The target is single-stranded DNA-binding protein from Enterobacterales.

Target sequence: MAQRGLNKVCLIGFVGQDPEICYTADKQPVAVFSVATGDSWKDKETGETKERTQWHRIVVYNKLAEIAAAHLKKGTQVYLEGRLQVRKWLDSIGAERQSTEVVVDINGMLQMLGKSEEGKNTRDESGDERNAEE

Starting minibinder sequence: NDEEEFERFLERMAKEGGEDEEMAYMMMWNILAAEGFDLPPDEEMSFAELFELFRAYLERRRQ

The two are predicted to dock like this:
């Protein structure tokens, strides 16, 4: 059946916990982590700045999963593209749950935007590709 | 070993409940789906049922 509609999510945010990774029997990696995004606005009644954090559950497949596990840590800023997946389930005490996750697979994207432990980050260099860094 | 450590992680997450349990469910579900298991997202499979399926999957892949 041909696909109908568009299911695409783009997020820029901060990793909440180090990713967990596991491999299938065919050595296909799957990694999971969370990403925080923030909003701020002025309260119409008080004029005070309000802030809200939203947490997103991320599943990453294949090579991107290994990249995520190897390079992402709590606090790493990322850009990602994926699709929404919604699931219903019963938790261990029998309560009904509905979970939404963003799936990043071969059709998606995951990029680190900030600092990493490697420390080799491209900054506002004027496009001069000199090997001056050590 | 990494598989044994991961299985213990899942068991601990199940005991903690809440968001930890949800993360464990998410990971198990997506691993099984990647293996080709038929896991319709609209059927309310319990954590216990999915965990048993996942443990059986891990036992089989060790063979």
């Amino acid at each position: 059946m041909a696909q109908r509609g568009l299911n695409k999510v783009c997020l820029i945010g901060f990793v909440g916990q180090d990713p967990e990774i596991c491999y299938t029997a065919d050595k296909q990696p799957v990694a999971v982590f969370s990403v925080a995004t923030g909003d701020s606005w002025k309260d119409k009644e008080t004029g005070e700045t309000k802030e809200r954090t939203q947490w997103h559950r991320i599943v990453v497949y294949n090579k991107l999963a290994e990249i995520a596990a190897a390079h992402l840590k709590k606090g790493t800023q990322v850009y990602l593209e994926g699709r929404l997946q919604v699931r219903k389930w019963l938790d261990s005490i029998g309560a009904e749950r509905q979970s939404t996750e963003v799936v990043v697979d071969i059709n998606g994207m995951l990029q680190m935007l900030g600092k990493s432990e490697e420390g080799k980050n491209t900054r506002d260099e004027s496009g001069d590709e000199r090997n001056a860094e050590e | 070993n990494d598989e044994e450590e991961f299985e213990r992680f899942l068991e601990r997450m199940a005991k903690e409940g809440g968001e930890d349990e949800e993360m464990a469910y998410m990971m198990m579900w997506n691993i099984l789906a990647a293996e080709g298991f038929d896991l319709p997202p609209d059927e309310e499979m319990s954590f216990a049922e999915l965990f048993e399926l996942f443990r059986a999957y891990l036992e089989r892949r060790r063979q």

All structures and binding effects described here were computed rather than measured, and should be read as predictions.

In the first step, the binder substitution F9->K was a predicted improvement over the starting design. In helix 1, F9 had rested against the target's E20, and lysine formed a salt bridge with it, probably a better use of an acidic neighbor. This variant became the reference, the best design so far and the basis for further substitutions.

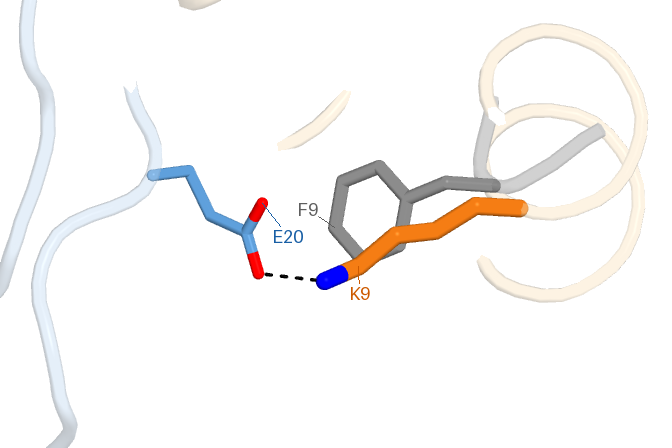
F9->K beside target E20, with the old side chain gray, the new one orange and target residues blue. In every panel, a dashed line is a polar contact in that particular model; a bond that most other predictions lack is treated as absent in the text.

The variant combining E22->P in helix 2 with E43->R in the loop was predicted to bind far less tightly than the reference. Binder E22 had formed salt bridges with target R57 and R97 and a hydrogen bond with S99, whereas binder E43 only grazed target K88. The variant could not be placed reliably on the target. Proline removes the charge and disrupts helices, making it the likelier cause, although neither substitution was isolated.

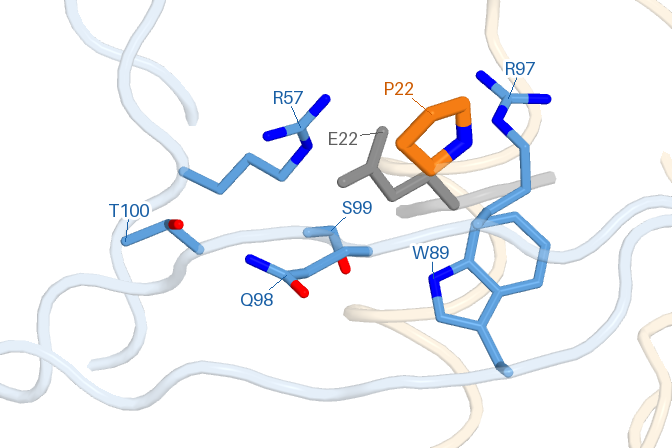
E22->P near target R57, W89, R97 and S99.

Calculations indicated that A14->N in helix 1, together with E44->K in the loop, disfavored complex formation. Position 14 lost a glancing contact with target S92, while K44 replaced a like-charge approach to target E96 with a salt bridge. These seemingly favorable contacts did not explain the result, and the pair was dropped.

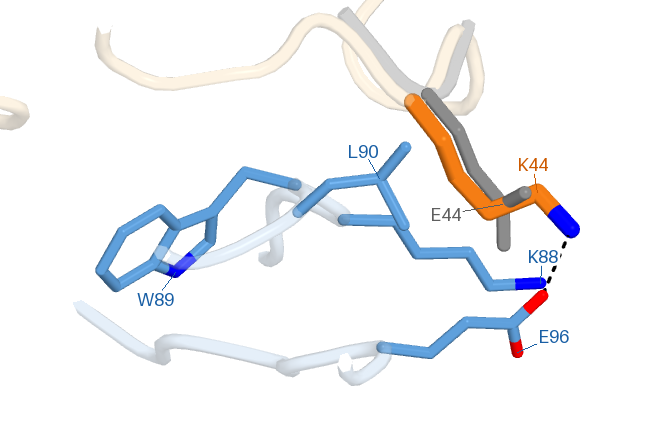
E44->K near target K88 and E96.

With N30->H and D42->N, the predicted interface was better than that of the reference. In helix 2, H30 preserved the packing against target V59 and Y61 and the hydrogen bonds to Y61 and E101, and added one to R87. Loop position 42 had no stable target contact before or after. Histidine's longer polar reach may have outweighed losses elsewhere, including binder E22's salt bridge to target R97, but the gain belonged to the pair. Both entered the reference.

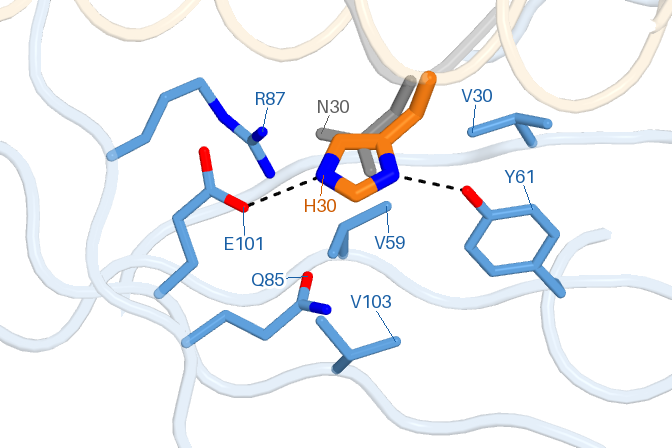
N30->H among target V59, Y61, R87 and E101.

For predicted binding, E19->D in helix 2 was neither a gain nor a loss. The shorter aspartate stopped packing against target R57 but kept the salt bridge, suggesting that charge mattered more than length here. The reference retained E19.

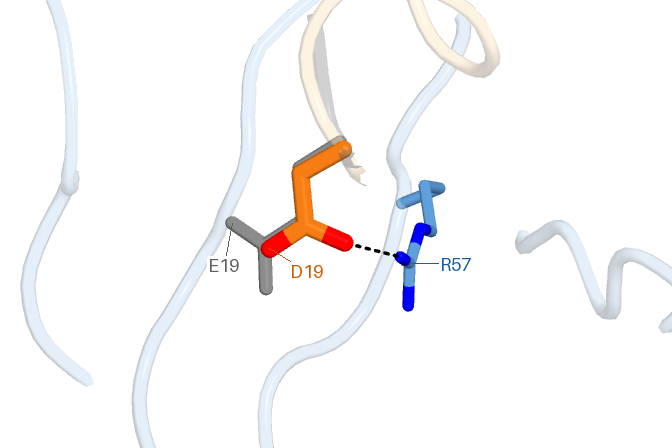
E19->D beside target R57.

The Y25->N variant was expected to bind about as tightly as the reference. In helix 2, tyrosine had lain against target R87 and W89; asparagine still touched W89 and hydrogen-bonded to R87. New contacts elsewhere, including a backbone hydrogen bond between binder P41 and target K88, may have helped offset the missing ring. The substitution was not kept.

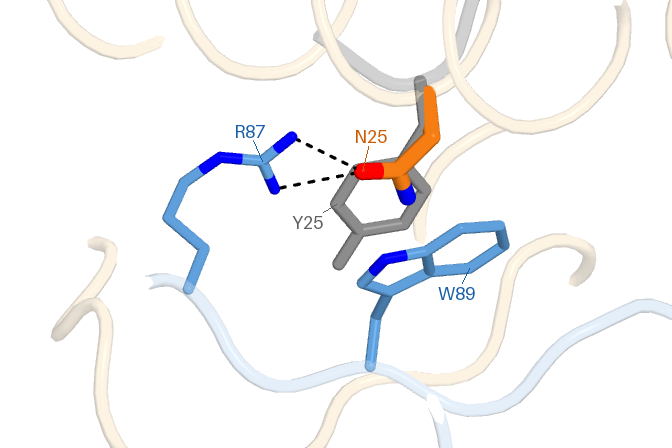
Y25->N beside target R87 and W89.

Modeling indicated that E21->M in helix 2 disfavored association with the target. Methionine maintained the packing against target W89 and D91 and removed a negative charge near D91, but lost the hydrogen bonds to the backbone and side chain of target S92. Those bonds were apparently worth more than the relief of repulsion, and E21 stayed.

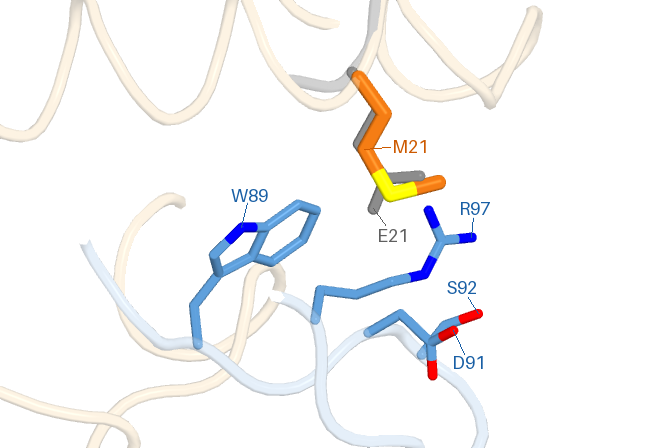
E21->M near target W89, D91 and S92.

The computed interface for E22->W was far worse than that of the reference. Glutamate had fitted against target R57, W89 and S99, with a salt bridge to R57 and a hydrogen bond to S99. With tryptophan, no dependable bound arrangement emerged. A bulky, uncharged ring presumably could not serve this polar site, and it was discarded.

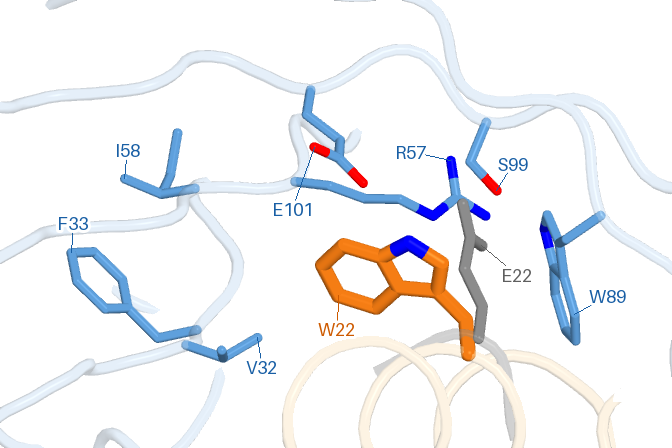
E22->W among target R57, W89, S99 and E101.

In terms of predicted binding, F6->M in helix 1 improved on the reference. Both side chains packed against target C22, so the contacts did not explain the gain, although flexible methionine may fit there more easily than a rigid ring. M6 was carried forward.

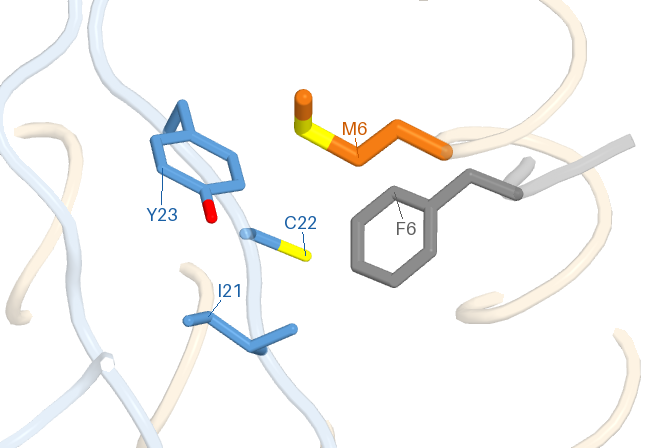
F6->M beside target I21, C22 and Y23.

The M27->L variant was predicted to bind more tightly than the reference. From helix 2, leucine kept methionine's contacts with target C22, V30 and V32 while giving up those with E20 and I21, and binder I31 gained contact with target T24. The compact, branched side chain probably suited this hydrophobic patch better. L27 joined the reference.

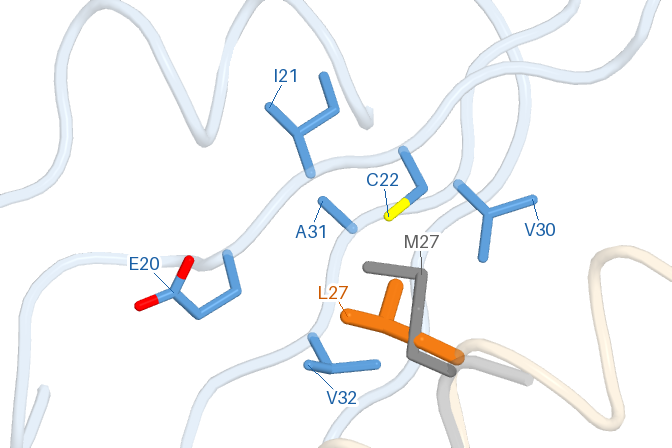
M27->L near target E20, I21, C22, V30 and V32.

According to the calculations, I31->V in helix 2 disfavored complex formation. Isoleucine had spanned target C22, Y23, T24 and V30, whereas valine, one carbon smaller, reached only C22 and V30. Helix 1 also lost contacts, including the salt bridge from binder D2 to target K27. The site appeared to need the extra bulk, and I31 remained.

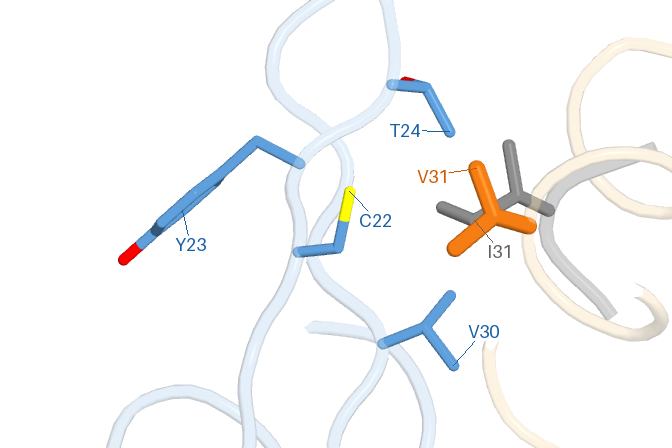
I31->V beside target C22, Y23, T24 and V30.

When Y25->N was applied to the updated reference, the predicted interface was about equally good. Asparagine again exchanged packing against target R87 for a hydrogen bond and stayed against W89. Binder E22 regained its salt bridge to target R97 but no longer packed against S99. The exchanges seemed to balance, and Y25 was retained.

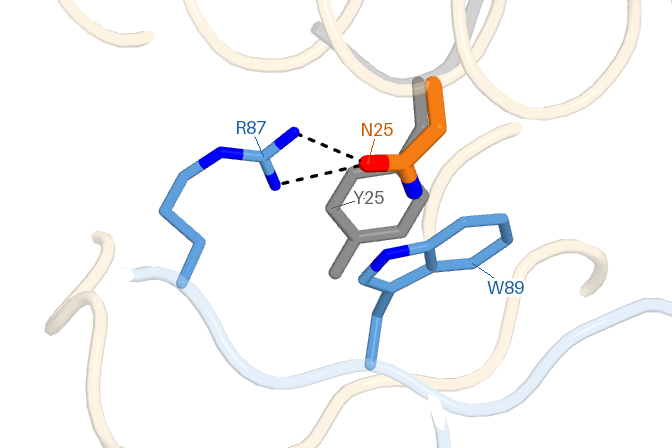
Y25->N with target R87 and W89.

The substitution W29->Y in helix 2 brought neither gain nor loss in modeled binding. Both rings lay against target R87, as aromatic groups often do with arginine. Tyrosine added a hydrogen bond to it, perhaps compensating for its smaller surface. The reference was unchanged.

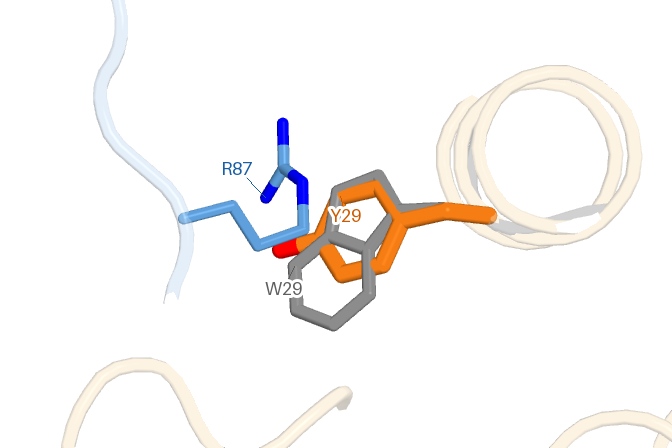
W29->Y beside target R87.

The variant carrying A14->G in helix 1 and E49->Q in helix 3 was predicted to bind about as tightly as the reference. Neither original residue had a persistent target contact, and afterward G14 merely brushed target S92. Both positions seemed peripheral, and neither substitution was adopted.

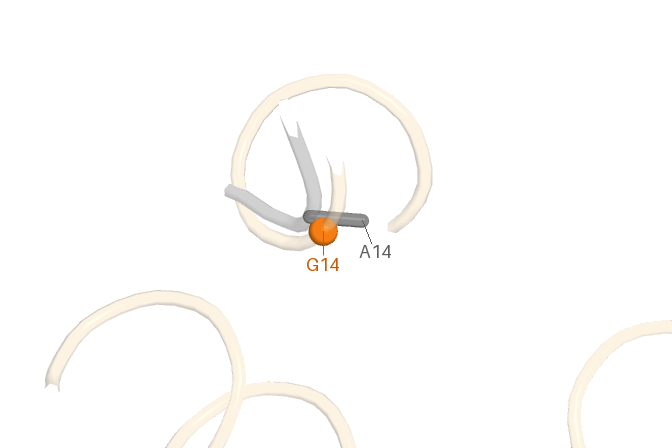
A14->G, with no target residue close enough to be drawn.

Calculations showed E44->N to be neutral toward complex formation. Asparagine kept the loop's contact with target K88 and removed a negative charge near target E96. That repulsion had apparently cost little, and E44 stayed in the reference.

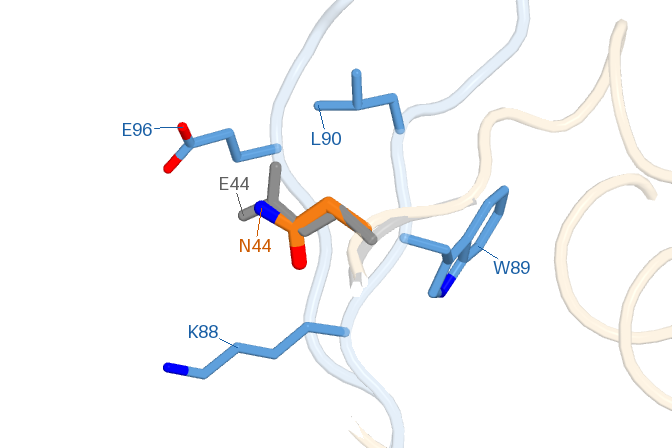
E44->N near target K88 and E96, with the old binder laid onto the new pose.

For W29->Y combined with E35->S, the predicted interface was worse than that of the reference. Y29 again hydrogen-bonded to target R87. Farther along helix 2, E35 had packed against target T24 and hydrogen-bonded to the backbone of A25, but serine scarcely reached T24, and helix 1 lost contacts too. Because W29->Y alone had been neutral on the same reference, the shortening at position 35 was the probable cause. The pair was set aside.

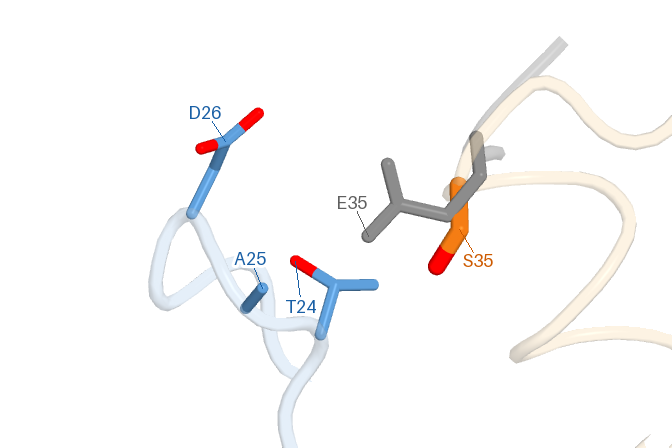
E35->S near target T24, A25 and D26.

In predicted binding, E21->A was a setback from the reference. Alanine lost both the hydrogen bonds to target S92 and the packing against W89 and D91, and binder F47 also lost contact with those two residues. As with methionine, the missing S92 bonds offered a plausible explanation, and E21 was kept.

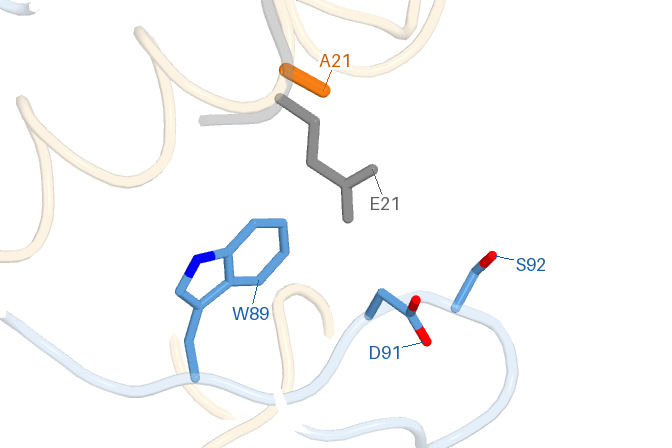
E21->A beside target W89, D91 and S92.

The variant with E22->H and R61->E was expected to bind far less tightly than the reference. Histidine packed against and hydrogen-bonded to target R57, W89 and S99, but lacked glutamate's salt bridge to R57. In helix 3, E61 still touched target A25 but lost arginine's hydrogen bond to the backbone of Y23. Earlier steps pointed to the lost charge at position 22, though either substitution could have contributed. Neither was retained.

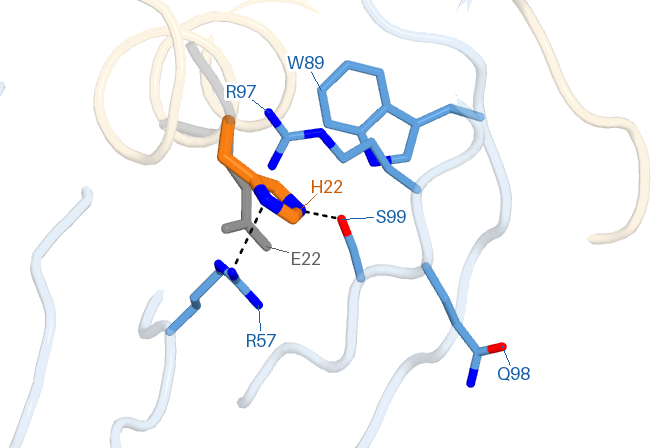
E22->H near target R57, W89, R97 and S99.

The best design overall carried F6->M, F9->K, M27->L, N30->H and D42->N. It was predicted to bind far better than the starting design, and its interface was modeled with confidence.

Final sequence: NDEEEMERKLERMAKEGGEDEEMAYMLMWHILAAEGFDLPPNEEMSFAELFELFRAYLERRRQ

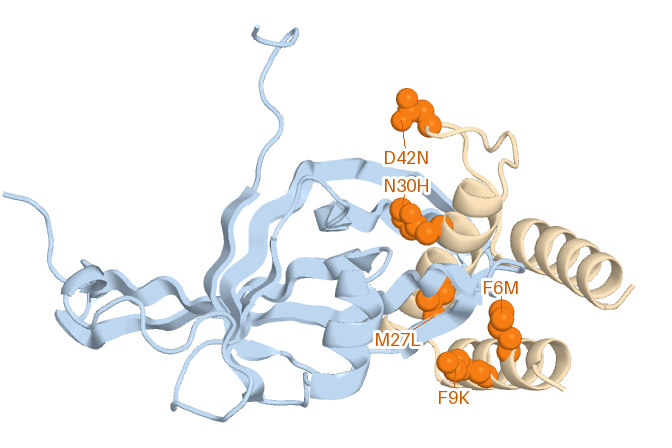
The whole final complex, with the target pale blue, the binder pale orange and side chains that differ from the start as orange spheres.

Against this target, the predictions favored an interface carried mainly by binder helix 2. Its polar anchors were glutamates: E22 paired with target R57, E21 bonded to target S92, and probably E35, which reached the backbone of target A25. The target's hydrophobic patch of C22, V30 and V32 was best covered by binder L27 and I31, with M6 from helix 1. Lysine at binder position 9 complemented target E20, and histidine at position 30, favored together with N42, bonded to target Y61 and E101.

Binder positions 19, 25, 29 and 44 tolerated the single substitutions tried, without predicted benefit. The predictions argued most strongly against replacing binder E22, and also against shortening I31 or E35, or sacrificing E21's hydrogen bonds to remove a nearby like charge.